A tryptophan on a loop of the target, uroporphyrin-III C-methyltransferase from Gammaproteobacteria, is the landmark of this binding site. A second tryptophan lies nearby, and the loop runs on into a stretch rich in arginine.

Target sequence: MSSPRTIQCKRAYDEPGDTDGYRVLVDGVWPRGRRKEALKLDEWRKELAPSKKLRQWFKHDPKRWEEFRDRYHRELDKQQRAIDEMLKECNGRTLTLVFGAKETEYNNAEALKEYLQHH

Starting minibinder, 68 residues: QEFTEKTLRASKNGMEIFKKGDKELLIVVNDDNEDYPFDVTLYKSGKVIFDASLTWEQVEAIVKEFLQ

Backbone model:
């Protein structure tokens, strides 16, 4: 099973690109107002989203970023089967982690990208 | 098969789409909202004309009307 060629994050409200490769929604809720066909997702993996409790605590507060990342990575440690399945289906293509938040730096998709690059 | 809360929750990702003419009705389970756990979007010719978080009873009524 090969690692992804690259891992990137894209907002669900930005246009899908022809070079996005394998597109996976990693939020626990559907992006409001987006049609399924418009997102061009290969998968929706709700189990890779941060827990409701963790998300509600974090609220994208930059002061909480490091603790959020550490706690979310601990949640992801319990999701190794889902991660392995996603990476198998990605099959060495670009992996695009799709997310709904307006915050482009301190969000779950960026924390998941970091996890995948180091685990 | 009849569309029920049980069948919606058992579907892939808790999502159902109904299409009729130029209209599309999207229903998604969102249990983050305990009081209104169903996100419903109605499209006409690709544009959103209705969008709300609803109870199951409200979803059932909307789907019944849509499929009429």

The binder lays its strands against the target's two tryptophans, Trp30 and Trp44, and the segment from Arg32 to Glu37. Each step makes one edit to the incumbent, the best binder design so far. All structures and outcomes here come from computation, and none from an experiment.

## Step 1: Tyr43

What happens on changing tyrosine 43 to phenylalanine, in the binder's third strand?

Prediction: The variant comes out far ahead and becomes the incumbent. Tyr43 hydrogen-bonds to the backbone of target Arg34 and rests against Arg35. Phe43 gives up that bond and lies along the target's Gly33, Arg34 and Arg35. Without its hydroxyl, the ring probably settles more snugly against the loop.

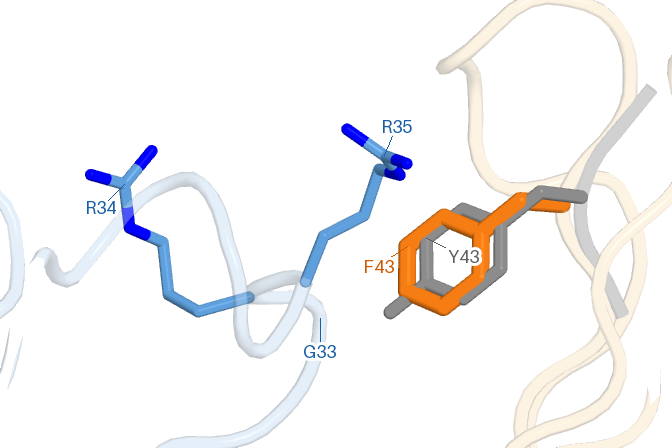
Tyrosine 43 to phenylalanine, with the old side chain gray, the new one orange, and target Gly33, Arg34 and Arg35 blue. Only one of the repeated predictions is pictured each time, with dashes for its possible hydrogen bonds; the text counts only contacts that most of the models share.

## Step 2: Trp56

How does the binder respond to tryptophan 56 to phenylalanine, in its second helix?

Prediction: It underperforms in silico, and Trp56 stays. Neither ring makes steady contact with the target, so the contacts do not explain the loss.

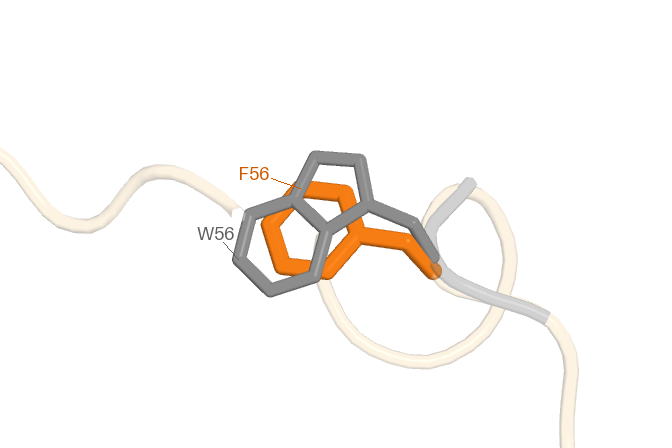
Tryptophan 56 to phenylalanine, with no target residue close enough to draw.

## Step 3: Glu24

What about glutamate 24 to leucine, in the second strand?

Prediction: Predicted binding is far weaker, and the edit is dropped. Glu24 forms a salt bridge with target Arg35, although it also sits near the like charge of target Glu37. The leucine variant cannot be placed reliably on the target, so its contacts are unknown. The salt bridge plausibly matters more than the repulsion.

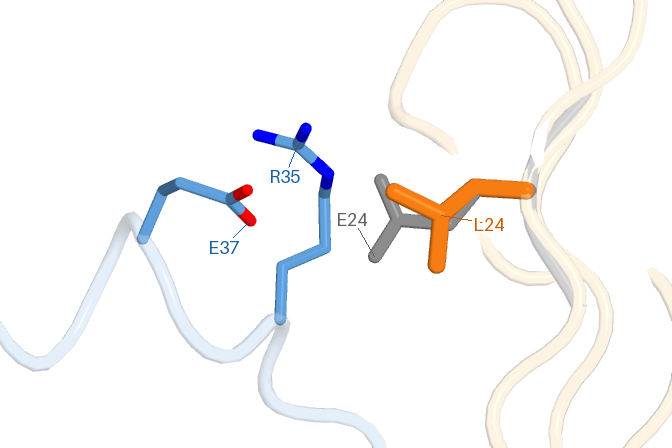
Glutamate 24 to leucine, laid onto the earlier design's pose beside target Arg35 and Glu37.

## Step 4: Lys6

Does a charge reversal in the first helix, lysine 6 to glutamate, matter?

Prediction: The two designs come out about level, so Lys6 remains. Neither side chain engages the target steadily, which may be why the charge makes little difference.

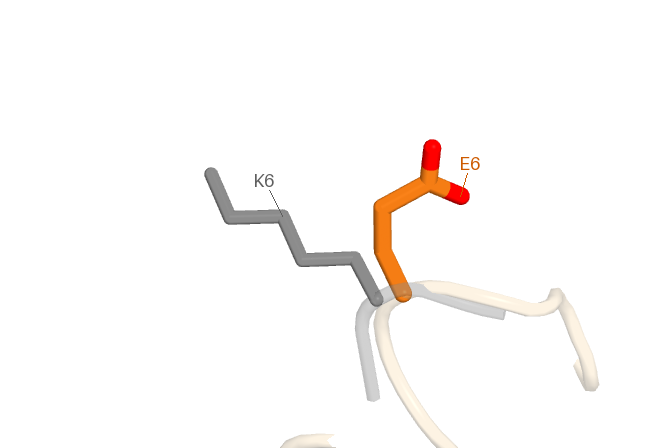
Lysine 6 to glutamate, with no target residue near enough to show.

## Step 5: Asp51

What follows from aspartate 51 to tryptophan, in the fourth strand?

Prediction: The variant is predicted to bind more tightly and takes over as incumbent. Asp51 forms a salt bridge with target Arg32, whereas Trp51 lies against that arginine. Binder Ser53 also loses its hydrogen bond to it. Arginine's flat, charged end pairs well with aromatic rings, and such a contact may be worth more than polar bonds that compete with water.

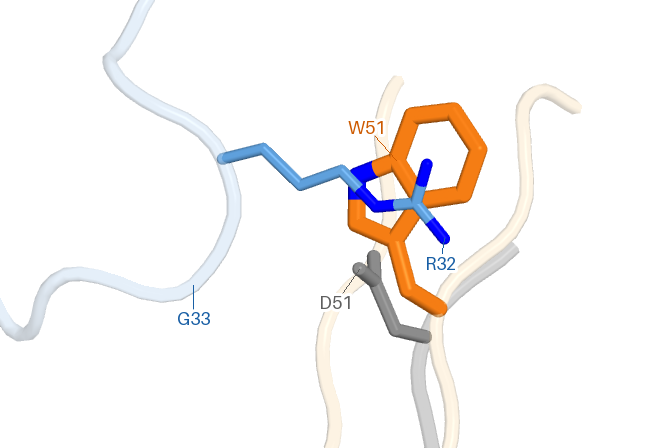
Aspartate 51 to tryptophan, beside target Arg32 and Gly33.

## Step 6: Asn30

How does asparagine 30 to isoleucine fare, in the loop after the second strand?

Prediction: It comes out far behind, and Asn30 is kept. The asparagine nestles against target Val29, which isoleucine only grazes. A hydrophobic residue might seem a natural partner for valine, but isoleucine branches close to the backbone and may fit this loop poorly.

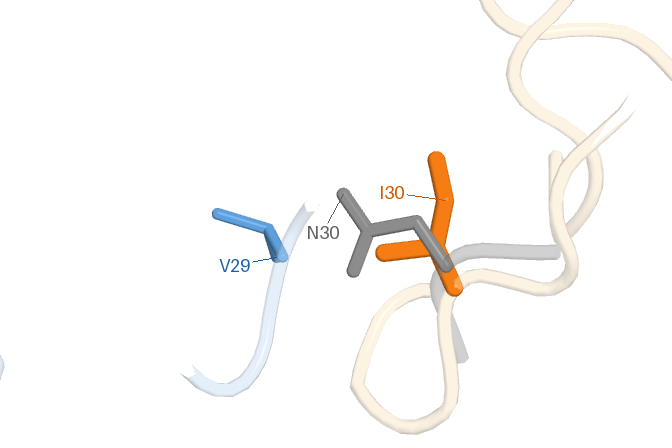
Asparagine 30 to isoleucine, beside target Val29.

## Step 7: Phe43

With Trp51 now in the binder, what does phenylalanine 43 to tyrosine do?

Prediction: The edit is expected to hurt, so Phe43 stays. Tyrosine regains the hydrogen bond to the backbone of target Arg34 and still touches Gly33 and Arg35, but loses the close fit against Arg34. The bond apparently does not repay the cost of accommodating a hydroxyl.

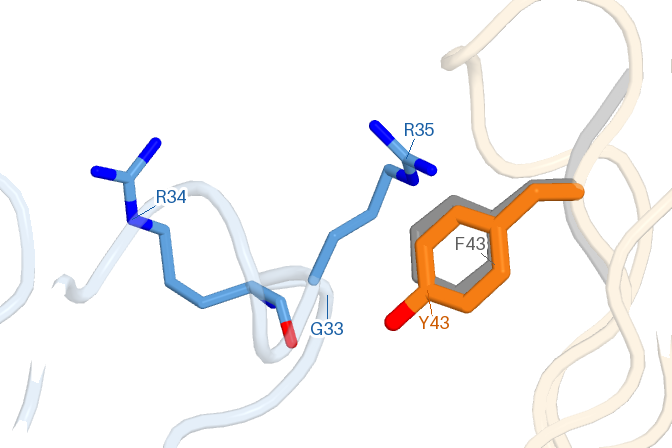
Phenylalanine 43 to tyrosine, against target Gly33, Arg34 and Arg35.

## Step 8: Trp56

What does tryptophan 56 to phenylalanine do in the present incumbent?

Prediction: Predicted binding is about the same this time, and the edit is not adopted. Both residues again lack a steady target contact. Comparison with step 2 suggests that an edit's effect can depend on the design that receives it.

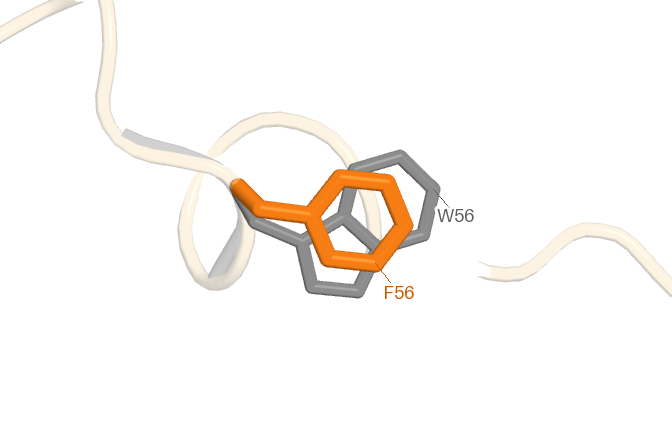
Tryptophan 56 to phenylalanine, with no target residue within drawing range.

## Step 9: Met15

What comes of methionine 15 to leucine, in the first strand?

Prediction: The variant roughly ties in silico, and Met15 remains. Methionine touches the target's Trp30, Lys36 and Trp44, while leucine reaches only the two tryptophans. Hydrophobic contact with those rings seems sufficient here.

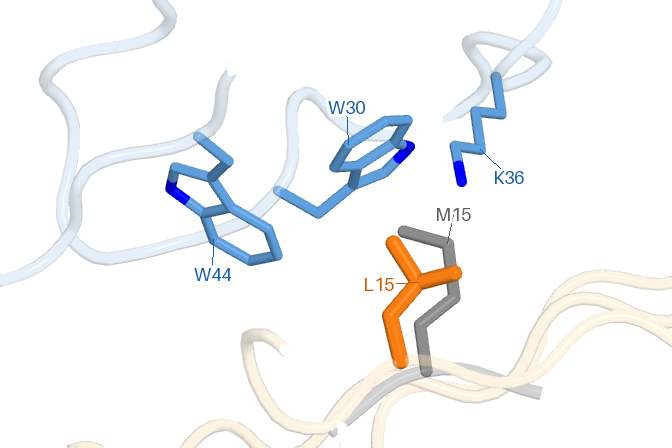
Methionine 15 to leucine, among target Trp30, Lys36 and Trp44.

## Step 10: Leu26

How does the design respond to leucine 26 to glutamine, in the second strand?

Prediction: Predicted binding is stronger, making this the new incumbent. Leu26 leans on target Trp30, while Gln26 hydrogen-bonds to the backbone of target Arg34 and Lys36. An amide can both donate and accept hydrogen bonds, which probably suits this stretch of backbone. Other contacts shift too: binder Glu24 settles against target Arg35 and binder Asp32 against target Val29, while binder Met15 leaves target Trp44.

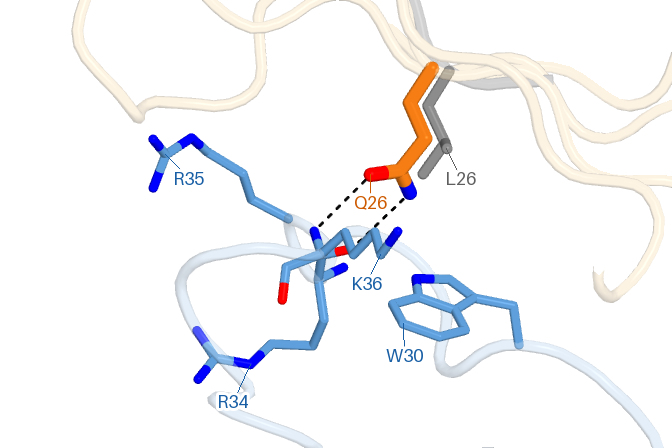
Leucine 26 to glutamine, with target Trp30, Arg34, Arg35 and Lys36.

## Step 11: Phe43

What does the same amide do in the third strand, with phenylalanine 43 to glutamine?

Prediction: The variant is predicted to bind far more weakly and is discarded. Of the three target residues under the phenylalanine ring, glutamine retains only Arg35. The salt bridge from binder Lys19 to target Glu37 also goes, as does the backbone hydrogen bond between binder Asp32 and target Lys52. New contacts, including a salt bridge from binder Asp39 to target Arg32, do not compensate. The ring may help seat the whole interface.

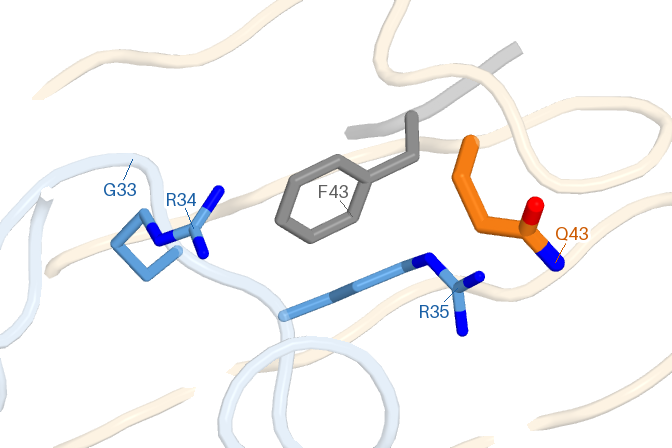
Phenylalanine 43 to glutamine, against target Gly33, Arg34 and Arg35.

## Step 12: Phe43

How does phenylalanine 43 to tyrosine fare now that the binder carries Gln26?

Prediction: It again comes out behind, and the incumbent stands. Tyrosine now hydrogen-bonds to the backbone of target Gly33, Arg34 and Arg35, yet still lacks phenylalanine's packing against Arg34. A hydroxyl must shed water to make such bonds, so they may bring little net gain.

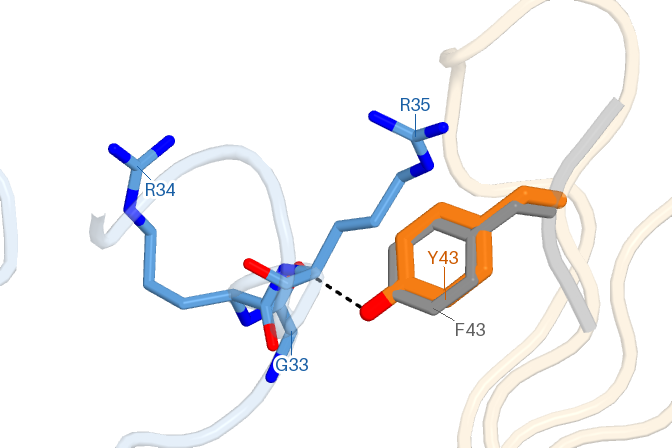
Phenylalanine 43 to tyrosine, beside target Gly33, Arg34 and Arg35.

## Step 13: Thr41

What is the effect of threonine 41 to tyrosine, also in the third strand?

Prediction: The variant underperforms in silico, leaving Thr41 in place. Threonine only brushes target Gly33. Tyrosine presses against target Arg32 and Gly33 and hydrogen-bonds to the glycine's backbone, but binder Phe43 and Val48 both lose their contact with that glycine. The larger side chain appears to displace useful neighbours.

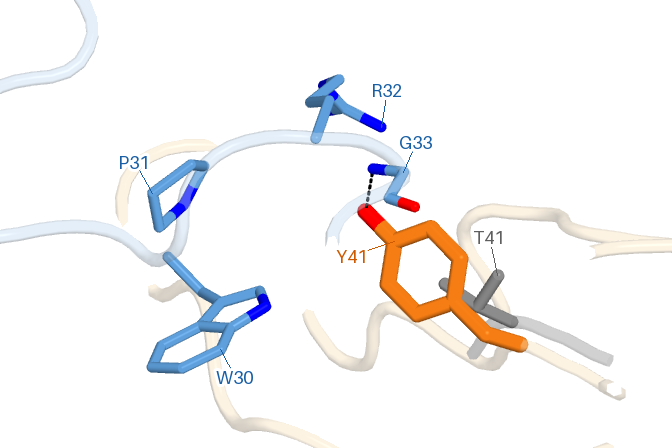
Threonine 41 to tyrosine, with target Trp30, Pro31, Arg32 and Gly33.

## Step 14: Met15

What if the first strand gains a charge, through methionine 15 to aspartate?

Prediction: The edit is expected to hurt greatly and is not kept. In this incumbent, Met15 touches target Trp30 and Lys36. Aspartate forms a salt bridge with the lysine but loses the tryptophan. A short, charged side chain probably pays heavily for sitting where methionine or leucine offers a hydrophobic surface.

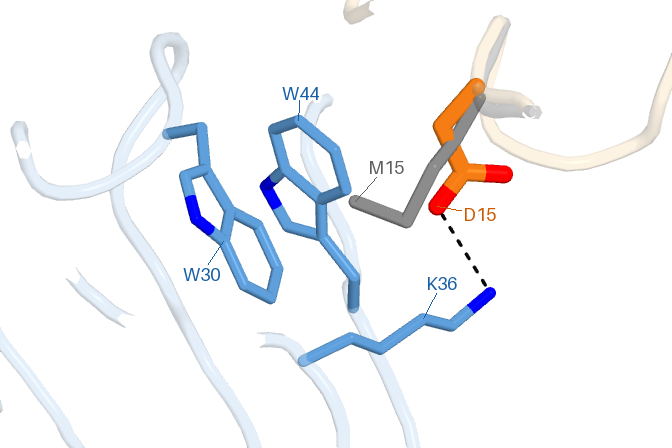
Methionine 15 to aspartate, among target Trp30, Lys36 and Trp44.

## Step 15: Leu42

Does leucine 42 to isoleucine, in the third strand, make a difference?

Prediction: Computed binding is essentially unchanged, and Leu42 stays. Neither residue has a steady target contact. Side chains alternate sides along a strand, so this one likely points away from the face that binder Thr41 and Phe43 present.

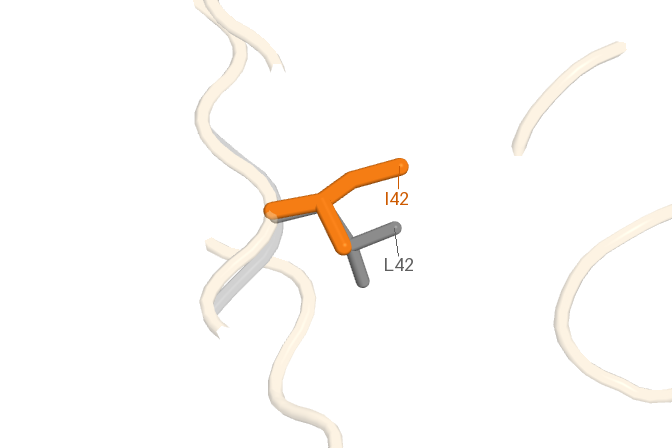
Leucine 42 to isoleucine, with no target residue close enough to appear.

## Step 16: Asn30

How does the binder's loop take asparagine 30 to methionine?

Prediction: Predicted binding is weaker, so Asn30 remains. Methionine keeps the contact with target Val29 and adds Trp30 and Arg32, but binder Asp32 no longer rests against target Lys52. Since both hydrophobic replacements fall behind, the small polar asparagine may help hold the loop's shape.

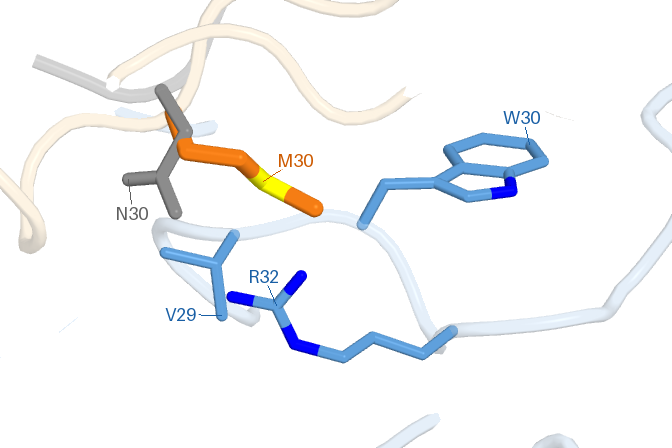
Asparagine 30 to methionine, beside target Val29, Trp30 and Arg32.

## Step 17: Asp32

What happens with aspartate 32 to asparagine, in the same loop?

Prediction: The designs are about even in silico, and the incumbent keeps Asp32. Asparagine preserves the contacts with target Val29 and Lys52, including the backbone hydrogen bond to the lysine, and loses the salt bridge to target Arg55. That bridge seems to contribute little.

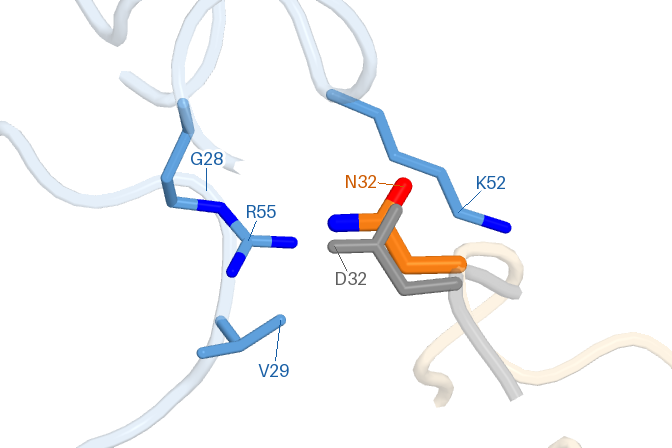
Aspartate 32 to asparagine, with target Gly28, Val29, Lys52 and Arg55.

## The resulting design

The best design overall carries three edits: tyrosine 43 to phenylalanine, aspartate 51 to tryptophan and leucine 26 to glutamine. It comes out far ahead of the start in the prediction, and its interface is modelled with confidence.

Final sequence: QEFTEKTLRASKNGMEIFKKGDKELQIVVNDDNEDYPFDVTLFKSGKVIFWASLTWEQVEAIVKEFLQ

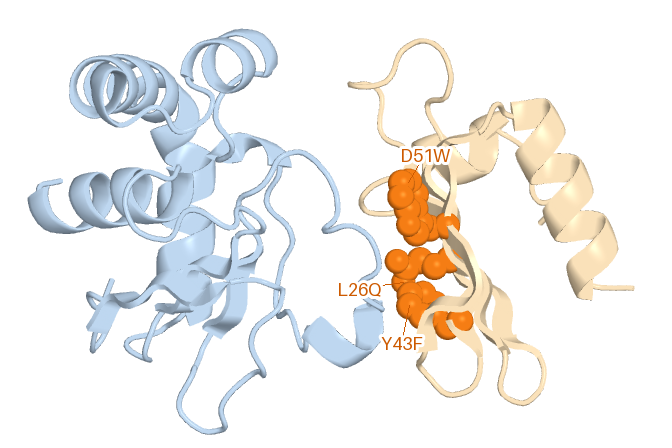
The whole final complex, with the target pale blue, the binder pale orange and the side chains that differ from the start as orange spheres.

## What this target wants

Along the target's arginine-rich loop, the predictions favor aromatic surfaces and well-placed polar groups. The binder does best with phenylalanine at 43 over target Gly33 to Arg35, tryptophan at 51 against target Arg32, and glutamine at 26 bonding to the backbone of target Arg34 and Lys36. Glutamate at binder position 24, paired with target Arg35, is strongly preferred to leucine.

Near target Trp30, the predictions favor a hydrophobic residue at binder position 15, such as methionine or leucine. Beside target Val29, they favor asparagine at binder position 30 and accept either aspartate or asparagine at 32.

They argue against giving the binder tyrosine or glutamine at 43, aspartate at 15, a hydrophobic replacement at 24 or 30, or a bulky ring at 41. On this target, an added hydrogen bond or salt bridge is not by itself a reason to expect tighter binding, and it has to be weighed against the packing it displaces.